Engineer: The target is ribosome maturation factor RimM from Bacillota: MIKQYLETGKIVGTHGIKGMVRVQPWCDSGDFLCGFKYFYLDNKGAERLEALKVQPHGNIALIAFKGTDSIEKAEKLRGRIIYINRNDANLPSGRYFIEDLIGCAVFNADSGENYGVISEVSATGANDVWHISGGGREYLLPAIDEVVINADIENEKVFIRPMKGIFDDED

The starting nanobody, numbered sequentially along its chain, is: EVQLVESGGGLVQPGRSLTLSCAASGFTDSIYFMGWYRQAPGKQRELVAAIFEEGTFYADSVKGRFTISRDNAKNSIYLQMNSLRPEDTALYYCAATGSKPLEAYWGQGTQVTVSS

Here is the predicted structure of the unmutated complex.
């Protein structure tokens, strides 16, 4: 199921006297959050916050929201989950949100073989390995351009063409 | 039967280096993918580095410090771990995927502990 507004972190505290908040990211890093000007406090886009600054800070991010300019106002946001609008993400070609991939059925683009569903994504940064489970088996698939032929996230289907094995090529 | 045997783990001081190795045996078809995962206590397992036909993959947390390589004659991969940090402490697993079927296999793991 495609979500228009995606959970991306939780406000866990305040930072400083000028109303910055401390955000625990639920994505791979706080750097991802730096790419967004707007965040939301609900999954319907009703409570929009404009970020004046997003700064990585160790394992968290610090965010200064427009209008949240005191510690008292920032404290009222503690515990809130923050969301982003899917349309605001500028994902590179061949990149997908992990939560969109989980549950997608994976098929061989040539034979139609069904490998199962993506159960886990091992990811940091630009390249991911998909864990696919089906029929009591697990598959580990590098999600690179040559392998992932088509990803239809809305219909929860992904089509792949596995590469040759790494020890089959006599170099 | 398929076996993946890891070695090279140990206790080291921060800033030092270790080399892990993983030897694959028993595959009746080609190996599609080999890589290293790690899991620290209380955390989810994390892909660290992998080798495919088209190249290599590194987790952002280890880029520039870790190097994966292969020895085709021995069906083996290696992980050179430089500038080790306490947060690299984990049980390191070798994983491989056969080509027919495209099925994953896991080793038992080798412990790496980075502490003063």
């Amino acid at each position: 199921m495609i979500k228009q507004y995606l959970e991306t972190g939780k406000i866990v505290g305040t930072h400083g006297i000028k109303g910055m908040v401390r955000v625990q990211p639920w994505c791979d890093s706080g750097d991802f959050l730096c790419g967004f000007k707007y965040f939301y406090l609900d999954n319907k886009g009703a409570e929009r916050l404009e970020a004046l600054k997003v700064q990585p800070h160790g394992n968290i991010a610090l965010i200064a929201f427009k209008g949240t300019d005191s510690i008292e106002k920032a404290e009222k946001l503690r515990g809130r989950i923050i969301y982003i609008n899917r349309n605001d993400a500028n994902l590179p070609s061949g990149r997908y949100f992990i939560e969109d991939l989980i549950g997608c059925a994976v098929f061989n683009a040539d034979s139609g073989e069904n490998y199962g569903v993506i159960s886990e994504v091992s990811a940091t940064g630009a390249n991911d390995v998909w864990h696919i489970s089906g029929g009591g088996r697990e598959y580990l698939l590098p999600a690179i351009d040559e392998v992932v032929i088509n990803a239809d996230i809305e219909n929860e289907k992904v089509f792949i063409r596995p590469m040759k094995g790494i020890f089959d090529d006599e170099d | 039967e398929v076996q993946l045997v890891e070695s090279g783990g140990g206790l080291v001081q921060p800033g030092r280096s270790l080399t892990l190795s993983c030897a694959a045996s028993g595959f009746t078809d080609s190996i599609y993918f080999m890589g290293w995962y790690r899991q620290a206590p209380g955390k989810q397992r994390e892909l660290v580095a992998a080798i495919f036909e088209e190249g290599t993959f590194y987790a952002d947390s280890v880029k520039g410090r870790f190097t994966i390589s292969r020895d085709n004659a021995k069906n083996s991969i290696y992980l050179q771990m430089n500038s080790l940090r306490p947060e690299d402490t984990a049980l390191y697993y070798c994983a491989a995927t056969g080509s027919k079927p495209l099925e994953a296999y896991w080793g038992q793991g080798t412990q790496v502990t980075v502490s003063s």

Analyst: All structures and outcomes here are computed, and none is measured experimentally.

Engineer: What do S30Q, I31F, F33M and L102I do to the nanobody?

Analyst: Predicted binding is about the same, so the starting sequence remains the current lead. In CDR1, Gln30 loses the contact with target Asp168, and Phe31 loses a backbone hydrogen bond to target Ile166 and packing against Phe167. Met33 keeps the phenylalanine's partners, while Ile102 in CDR3 trades target Pro162 for Tyr115. The contacts don't show what offsets the losses.

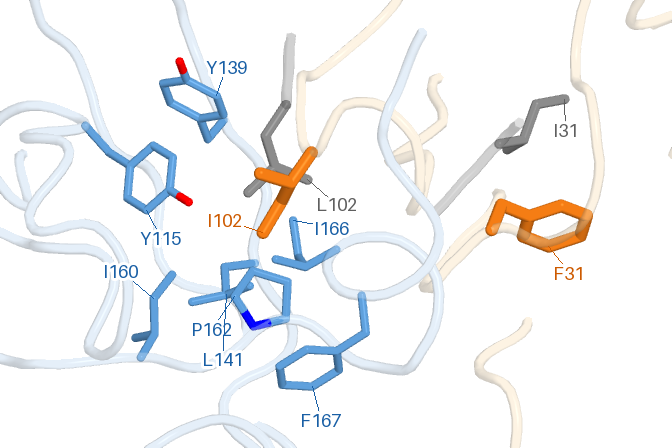
L102I and I31F near target Tyr115, Tyr139, Ile166 and Phe167, with old side chains gray, new ones orange and target residues blue. Dashes in these pictures mark polar contacts in a single prediction; the text follows the consensus of the predictions, so the two can differ.

Engineer: What about Y32F, T97Y, P101Q and A104R?

Analyst: This design is a poorer predicted binder, with no reliable placement on the target. In the current lead, Tyr32 hydrogen-bonds to the backbone of target Met163, and Ala104 lies against target Glu138 and Leu140. Removing the hydroxyl or crowding that strand could hurt, but the substitutions cannot be separated.

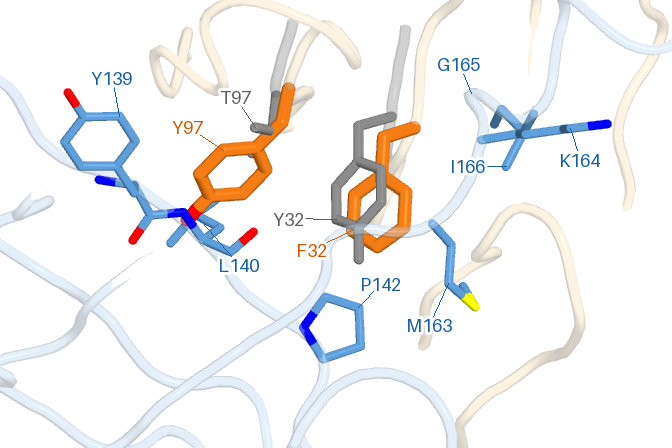
Y32F and T97Y laid onto the earlier pose, near target Tyr139, Leu140 and Met163.

Engineer: And Y32I alone?

Analyst: The score is essentially level, and the substitution is not kept. Ile32 still touches target Met163 but gives up the hydrogen bond and the ring's contacts with Leu141, Pro142 and Pro162. A new salt bridge from binder Glu103 to target Arg137 may compensate.

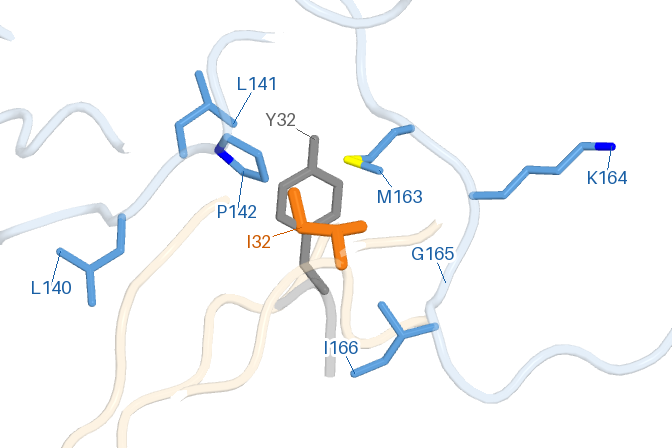
Y32I beside target Leu141, Pro142 and Met163.

Engineer: How does F33M fare by itself?

Analyst: The modelled interface improves, making this the current lead. Met33 covers the same hydrophobic patch as the phenylalanine: target Val129, Leu140 and Pro142. A flexible side chain may fit there more easily than a rigid ring. Binder Glu54 and Phe57 gain contacts with target Glu146 and Asp128, respectively, although binder Tyr32 loses its hydrogen bond and some packing.

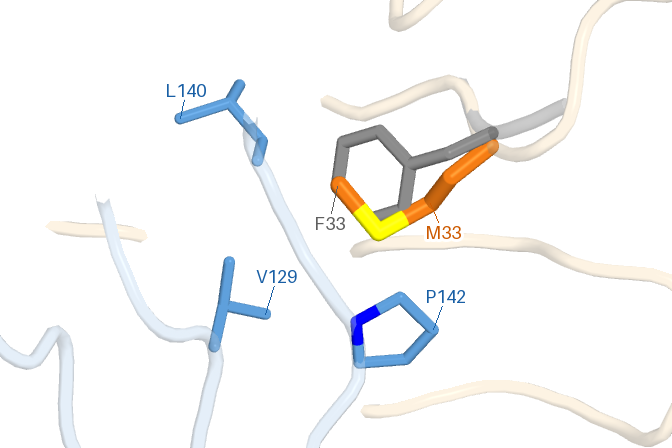
F33M with target Val129, Leu140 and Pro142.

Engineer: What follows from adding S30G, M33I, G55I and T97M?

Analyst: The design is expected to be a stronger binder, and all four carry forward. In CDR3, Met97 replaces threonine's hydrogen bond to the backbone of target Leu140 with packing against Tyr139 and Leu140. Gly30 gives up a hydrogen bond to target Asp168, Ile33 retains only target Leu140, and Ile55 in CDR2 grazes target Ile144. Burying more nonpolar surface may outweigh the lost bonds, though no single substitution can take the credit.

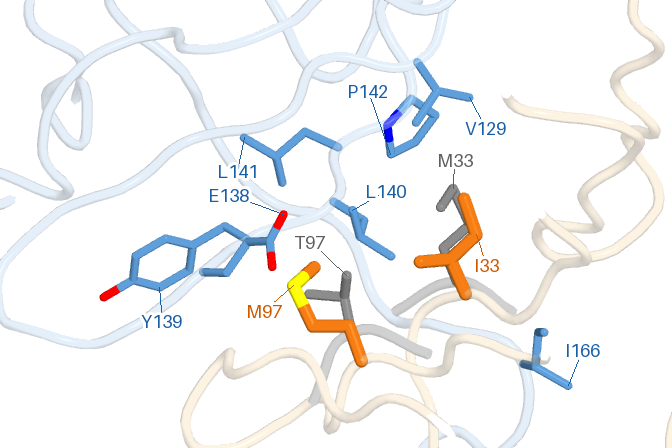
M33I and T97M near target Val129, Tyr139, Leu140 and Pro142.

Engineer: What does the charge reversal E103R do?

Analyst: It is predicted to impair binding. Either side chain at this CDR3 position only brushes target Arg137 and Glu138, so the contacts explain little. Repulsion from Arg137 is one possibility.

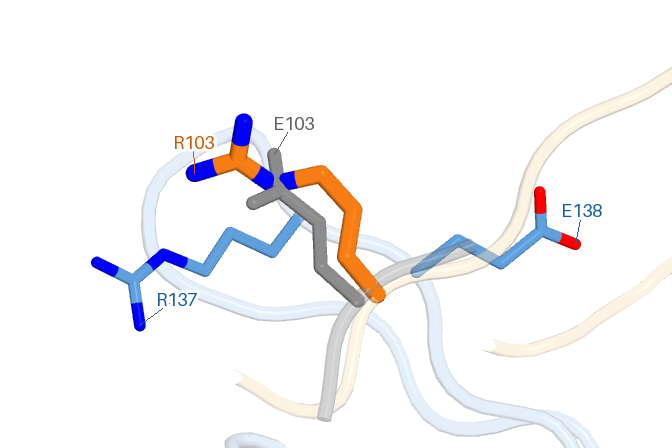
E103R beside target Arg137 and Glu138.

Engineer: And Y32L, E53G, M97T and E103R together?

Analyst: The modelled interface deteriorates sharply. Leu32 keeps target Pro142 and Met163 but loses the tyrosine's hydrogen bond and wider reach, while Thr97 swaps packing for a bond to the backbone of target Leu140. The binder shifts, and its framework suffers: Arg45 loses its links to target Glu120 and His131, and Tyr37 no longer rests against that histidine. E103R is unfavorable alone and may contribute.

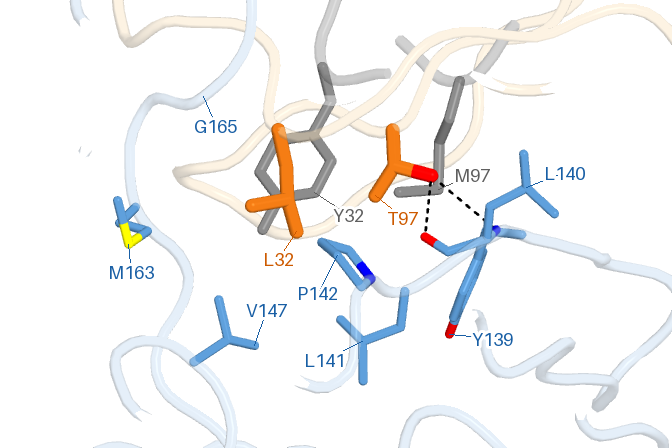
Y32L and M97T near target Tyr139, Leu140, Pro142 and Met163.

Engineer: What happens with S99I?

Analyst: Predicted binding hardly changes, so the current lead stays. Ser99 in CDR3 has no lasting partner, whereas isoleucine reaches target Met163. Meanwhile binder Tyr32 moves its hydrogen bond from the backbone of target Met163 to that of Pro162 and loses contact with Lys164. The two binder side chains may compete for the same loop.

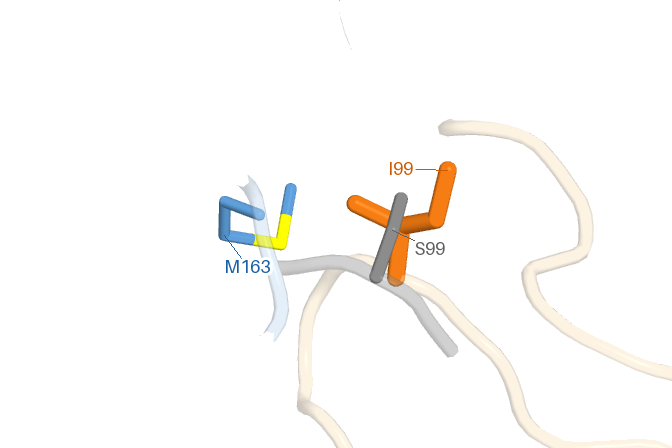
S99I next to target Met163.

Engineer: How about F57M?

Analyst: It is inferior by the score. Met57 in CDR2 keeps target Asn127, Val129 and Pro142 and even adds Thr124, so lost partners are not the explanation. A flat, rigid ring may cover this surface better than a flexible chain.

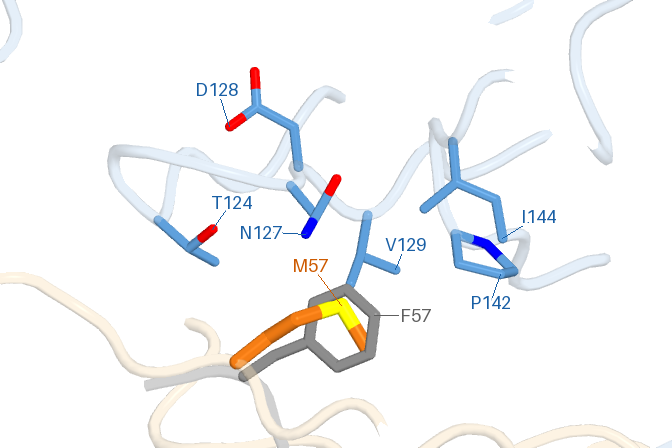
F57M among target Thr124, Asn127, Val129 and Pro142.

Engineer: What if CDR2 takes I51V, F52Y, F57K and Y58R?

Analyst: That is expected to be a weaker binder, and it docks differently. Binder Phe52 lies against target Pro142, Ile144 and Lys164, whereas Tyr52 hydrogen-bonds to target Ser122 and His131. Lys57 leaves the phenylalanine's patch for a salt bridge with target Glu120. These polar contacts apparently fail to make up for the original aromatic packing.

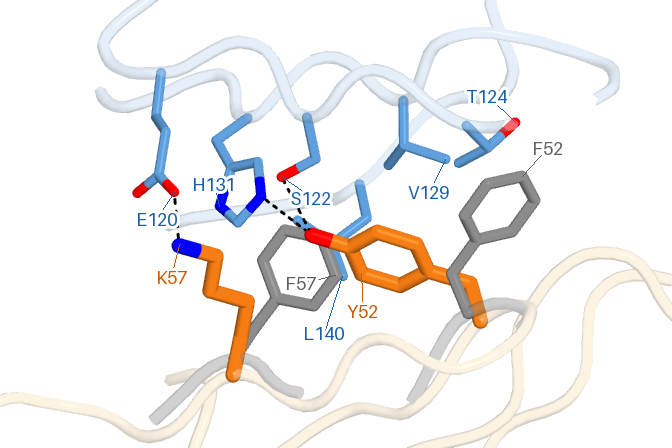
F52Y and F57K near target Glu120, Ser122 and His131, with the old binder laid onto the new pose.

Engineer: What comes of Y32V, I51Y, M97W and L102I?

Analyst: The design is a far poorer predicted binder, and its position on the target is uncertain. Valine cannot supply the side-chain hydrogen bond of binder Tyr32, and tryptophan may be too bulky where Met97 meets target Tyr139 and Leu140. Without a dependable structure, both explanations are conjecture.

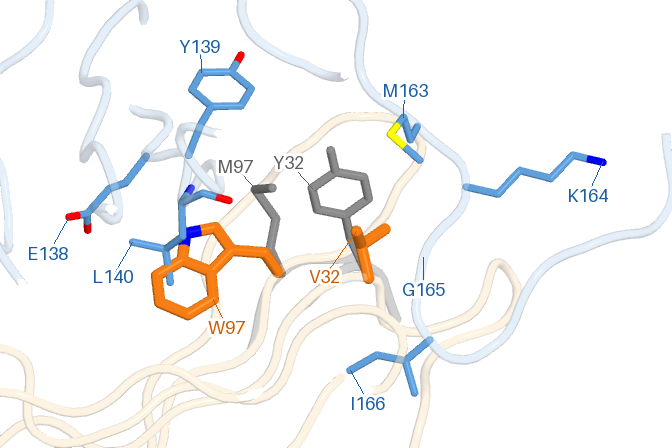
Y32V and M97W laid onto the earlier pose, near target Tyr139, Leu140 and Met163.

Engineer: And I31T, F52Y, Y58T and M97V?

Analyst: They are predicted to impair binding severely, again with no trustworthy docking. In the current lead, Ile31 contacts target Phe167 and Phe52 contacts target Pro142 and Ile144. Added hydroxyls may suit those nonpolar partners poorly, and Val97 may lack methionine's reach, but none is tested alone.

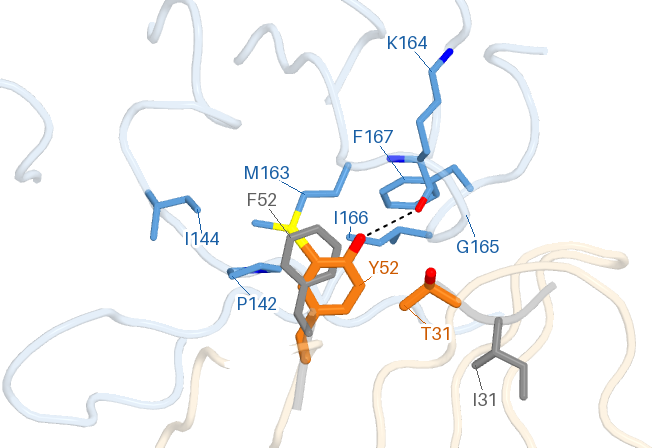
F52Y and I31T near target Pro142, Ile144, Ile166 and Phe167.

Engineer: What about Y32S, E53G, S99I and K100L?

Analyst: This design is superior by the score and becomes the current lead. Ser32 sheds the ring's packing but still hydrogen-bonds to the backbone of target Met163. The backbones of binder Ile31, Ser32 and Gly53 now bond to target Gly165. Ile99 lies along target Pro162, Met163 and Lys164, while Leu100 finds no stable partner. Binder Arg45 loses its links to target Glu120 and His131.

Small residues may let the target loop approach and leave room for Ile99. Context seems to matter, since S99I alone is neutral and E53G also appears in a much poorer design.

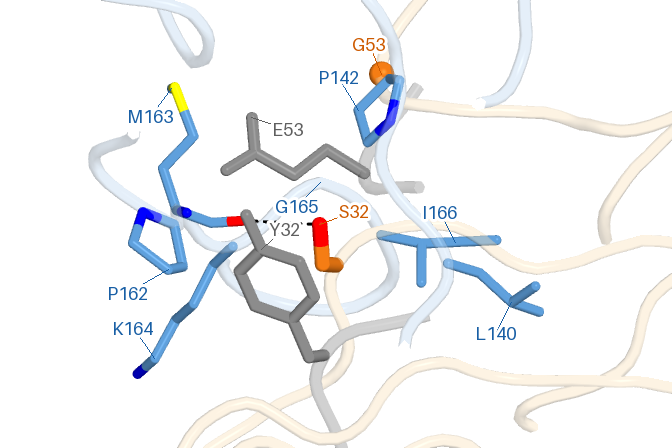
Y32S and E53G beside target Met163, Lys164, Gly165 and Ile166.

Engineer: What do G30K, M34F, I51V and A104M do from there?

Analyst: The modelled interface deteriorates greatly, and the binder shifts. Phe34 loses methionine's contacts with target Ile166 and Phe167. Met104 abandons alanine's backbone bond to target Glu138 and sits against Met163, Gly165 and Ile166, while binder Ile31 loses its backbone bonds to that loop. Extra bulk at 34 or 104 may prevent the close fit.

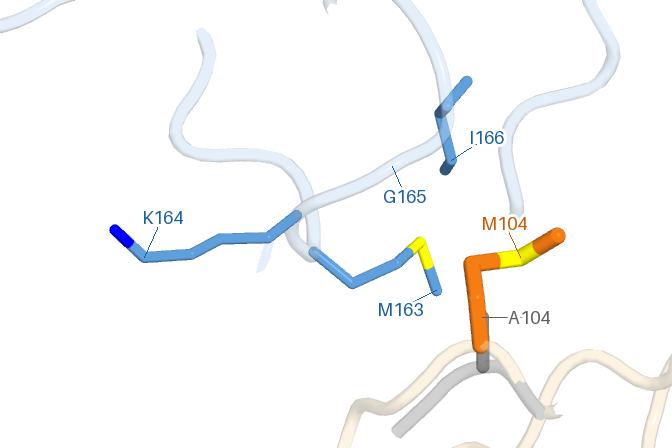
A104M near target Met163, Gly165 and Ile166, with the old binder laid onto the new pose.

Engineer: How do S32Y, I33L, I55L and M97Q fare?

Analyst: The result is a poorer predicted binder. Tyr32 touches target Leu141 and Pro142 but lacks serine's bonds to Met163 and Gly165, and binder Ile31 loses its backbone bonds too. Leu33 keeps only target Pro142. Leu55 and Gln97 retain their predecessors' partners, with Gln97 adding a bond to the backbone of target Leu140, so CDR1 seems the likelier cause.

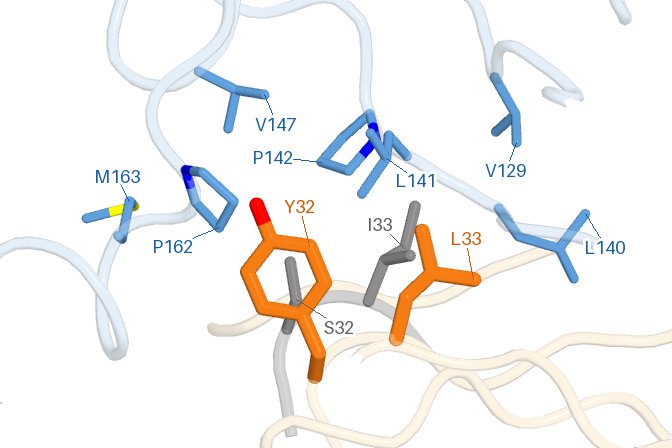
S32Y and I33L near target Val129, Leu141, Pro142 and Met163.

Engineer: And I33L, M97T, I99R and E103R?

Analyst: This is expected to be a much weaker binder. Arg99 gains a salt bridge with target Asp168, but loses Pro162 and Met163 and sits near the positive Lys164. Leu33 loses target Val129, Thr97 exchanges packing for a hydrogen bond, and binder Ser32 loses its bond to target Gly165. Arg103 remains peripheral. Reduced hydrophobic contact and charge repulsion plausibly add up.

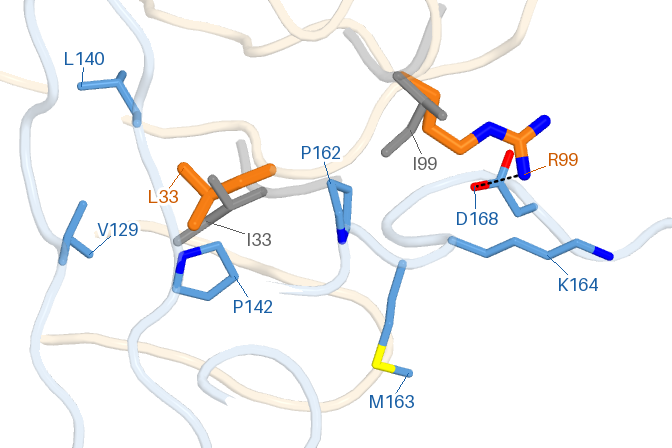
I99R and I33L near target Val129, Pro142, Lys164 and Asp168.

Engineer: Which design is best overall?

Analyst: The one carrying S30G, Y32S, F33I, E53G, G55I, T97M, S99I and K100L. It is a far better predicted binder than the start, with moderate confidence in its modelled interface. Its sequence is: EVQLVESGGGLVQPGRSLTLSCAASGFTDGISIMGWYRQAPGKQRELVAAIFGEITFYADSVKGRFTISRDNAKNSIYLQMNSLRPEDTALYYCAAMGILPLEAYWGQGTQVTVSS

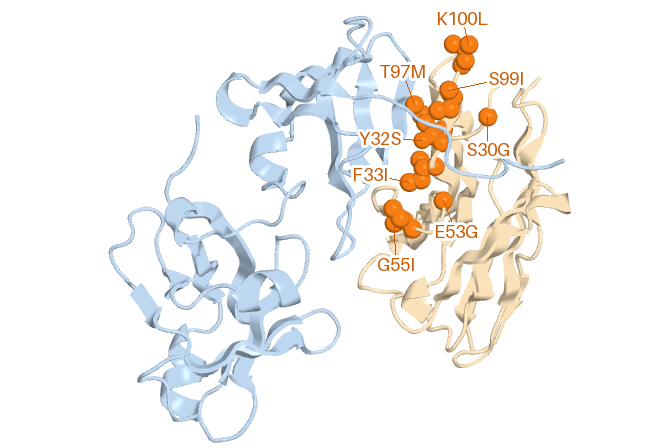
The whole complex, with the target pale blue, the binder pale orange and side chains that differ from the start as orange spheres.

Engineer: What does this target want from a binder?

Analyst: The predictions favor backbone pairing surrounded by hydrophobic packing. Binder Ile31, with small residues at 32 and 53, pairs with the target loop around Gly165, flanked by binder Met34 and Ile99. A small binder Ala104 pairs with the target strand at Glu138, supported by framework Arg45 and Trp106. For the target surface spanning Val129, Tyr139, Leu140, Pro142 and Ile144, they favor methionine or isoleucine at binder position 33, methionine at 97, and phenylalanine at 52 and 57.

They disfavor arginine at 103 and methionine at 57, each tested alone. Less certainly, because the evidence comes from combined substitutions, they disfavor more bulk at 34 or 104, polar replacements for the CDR2 phenylalanines, and a positive charge at 99.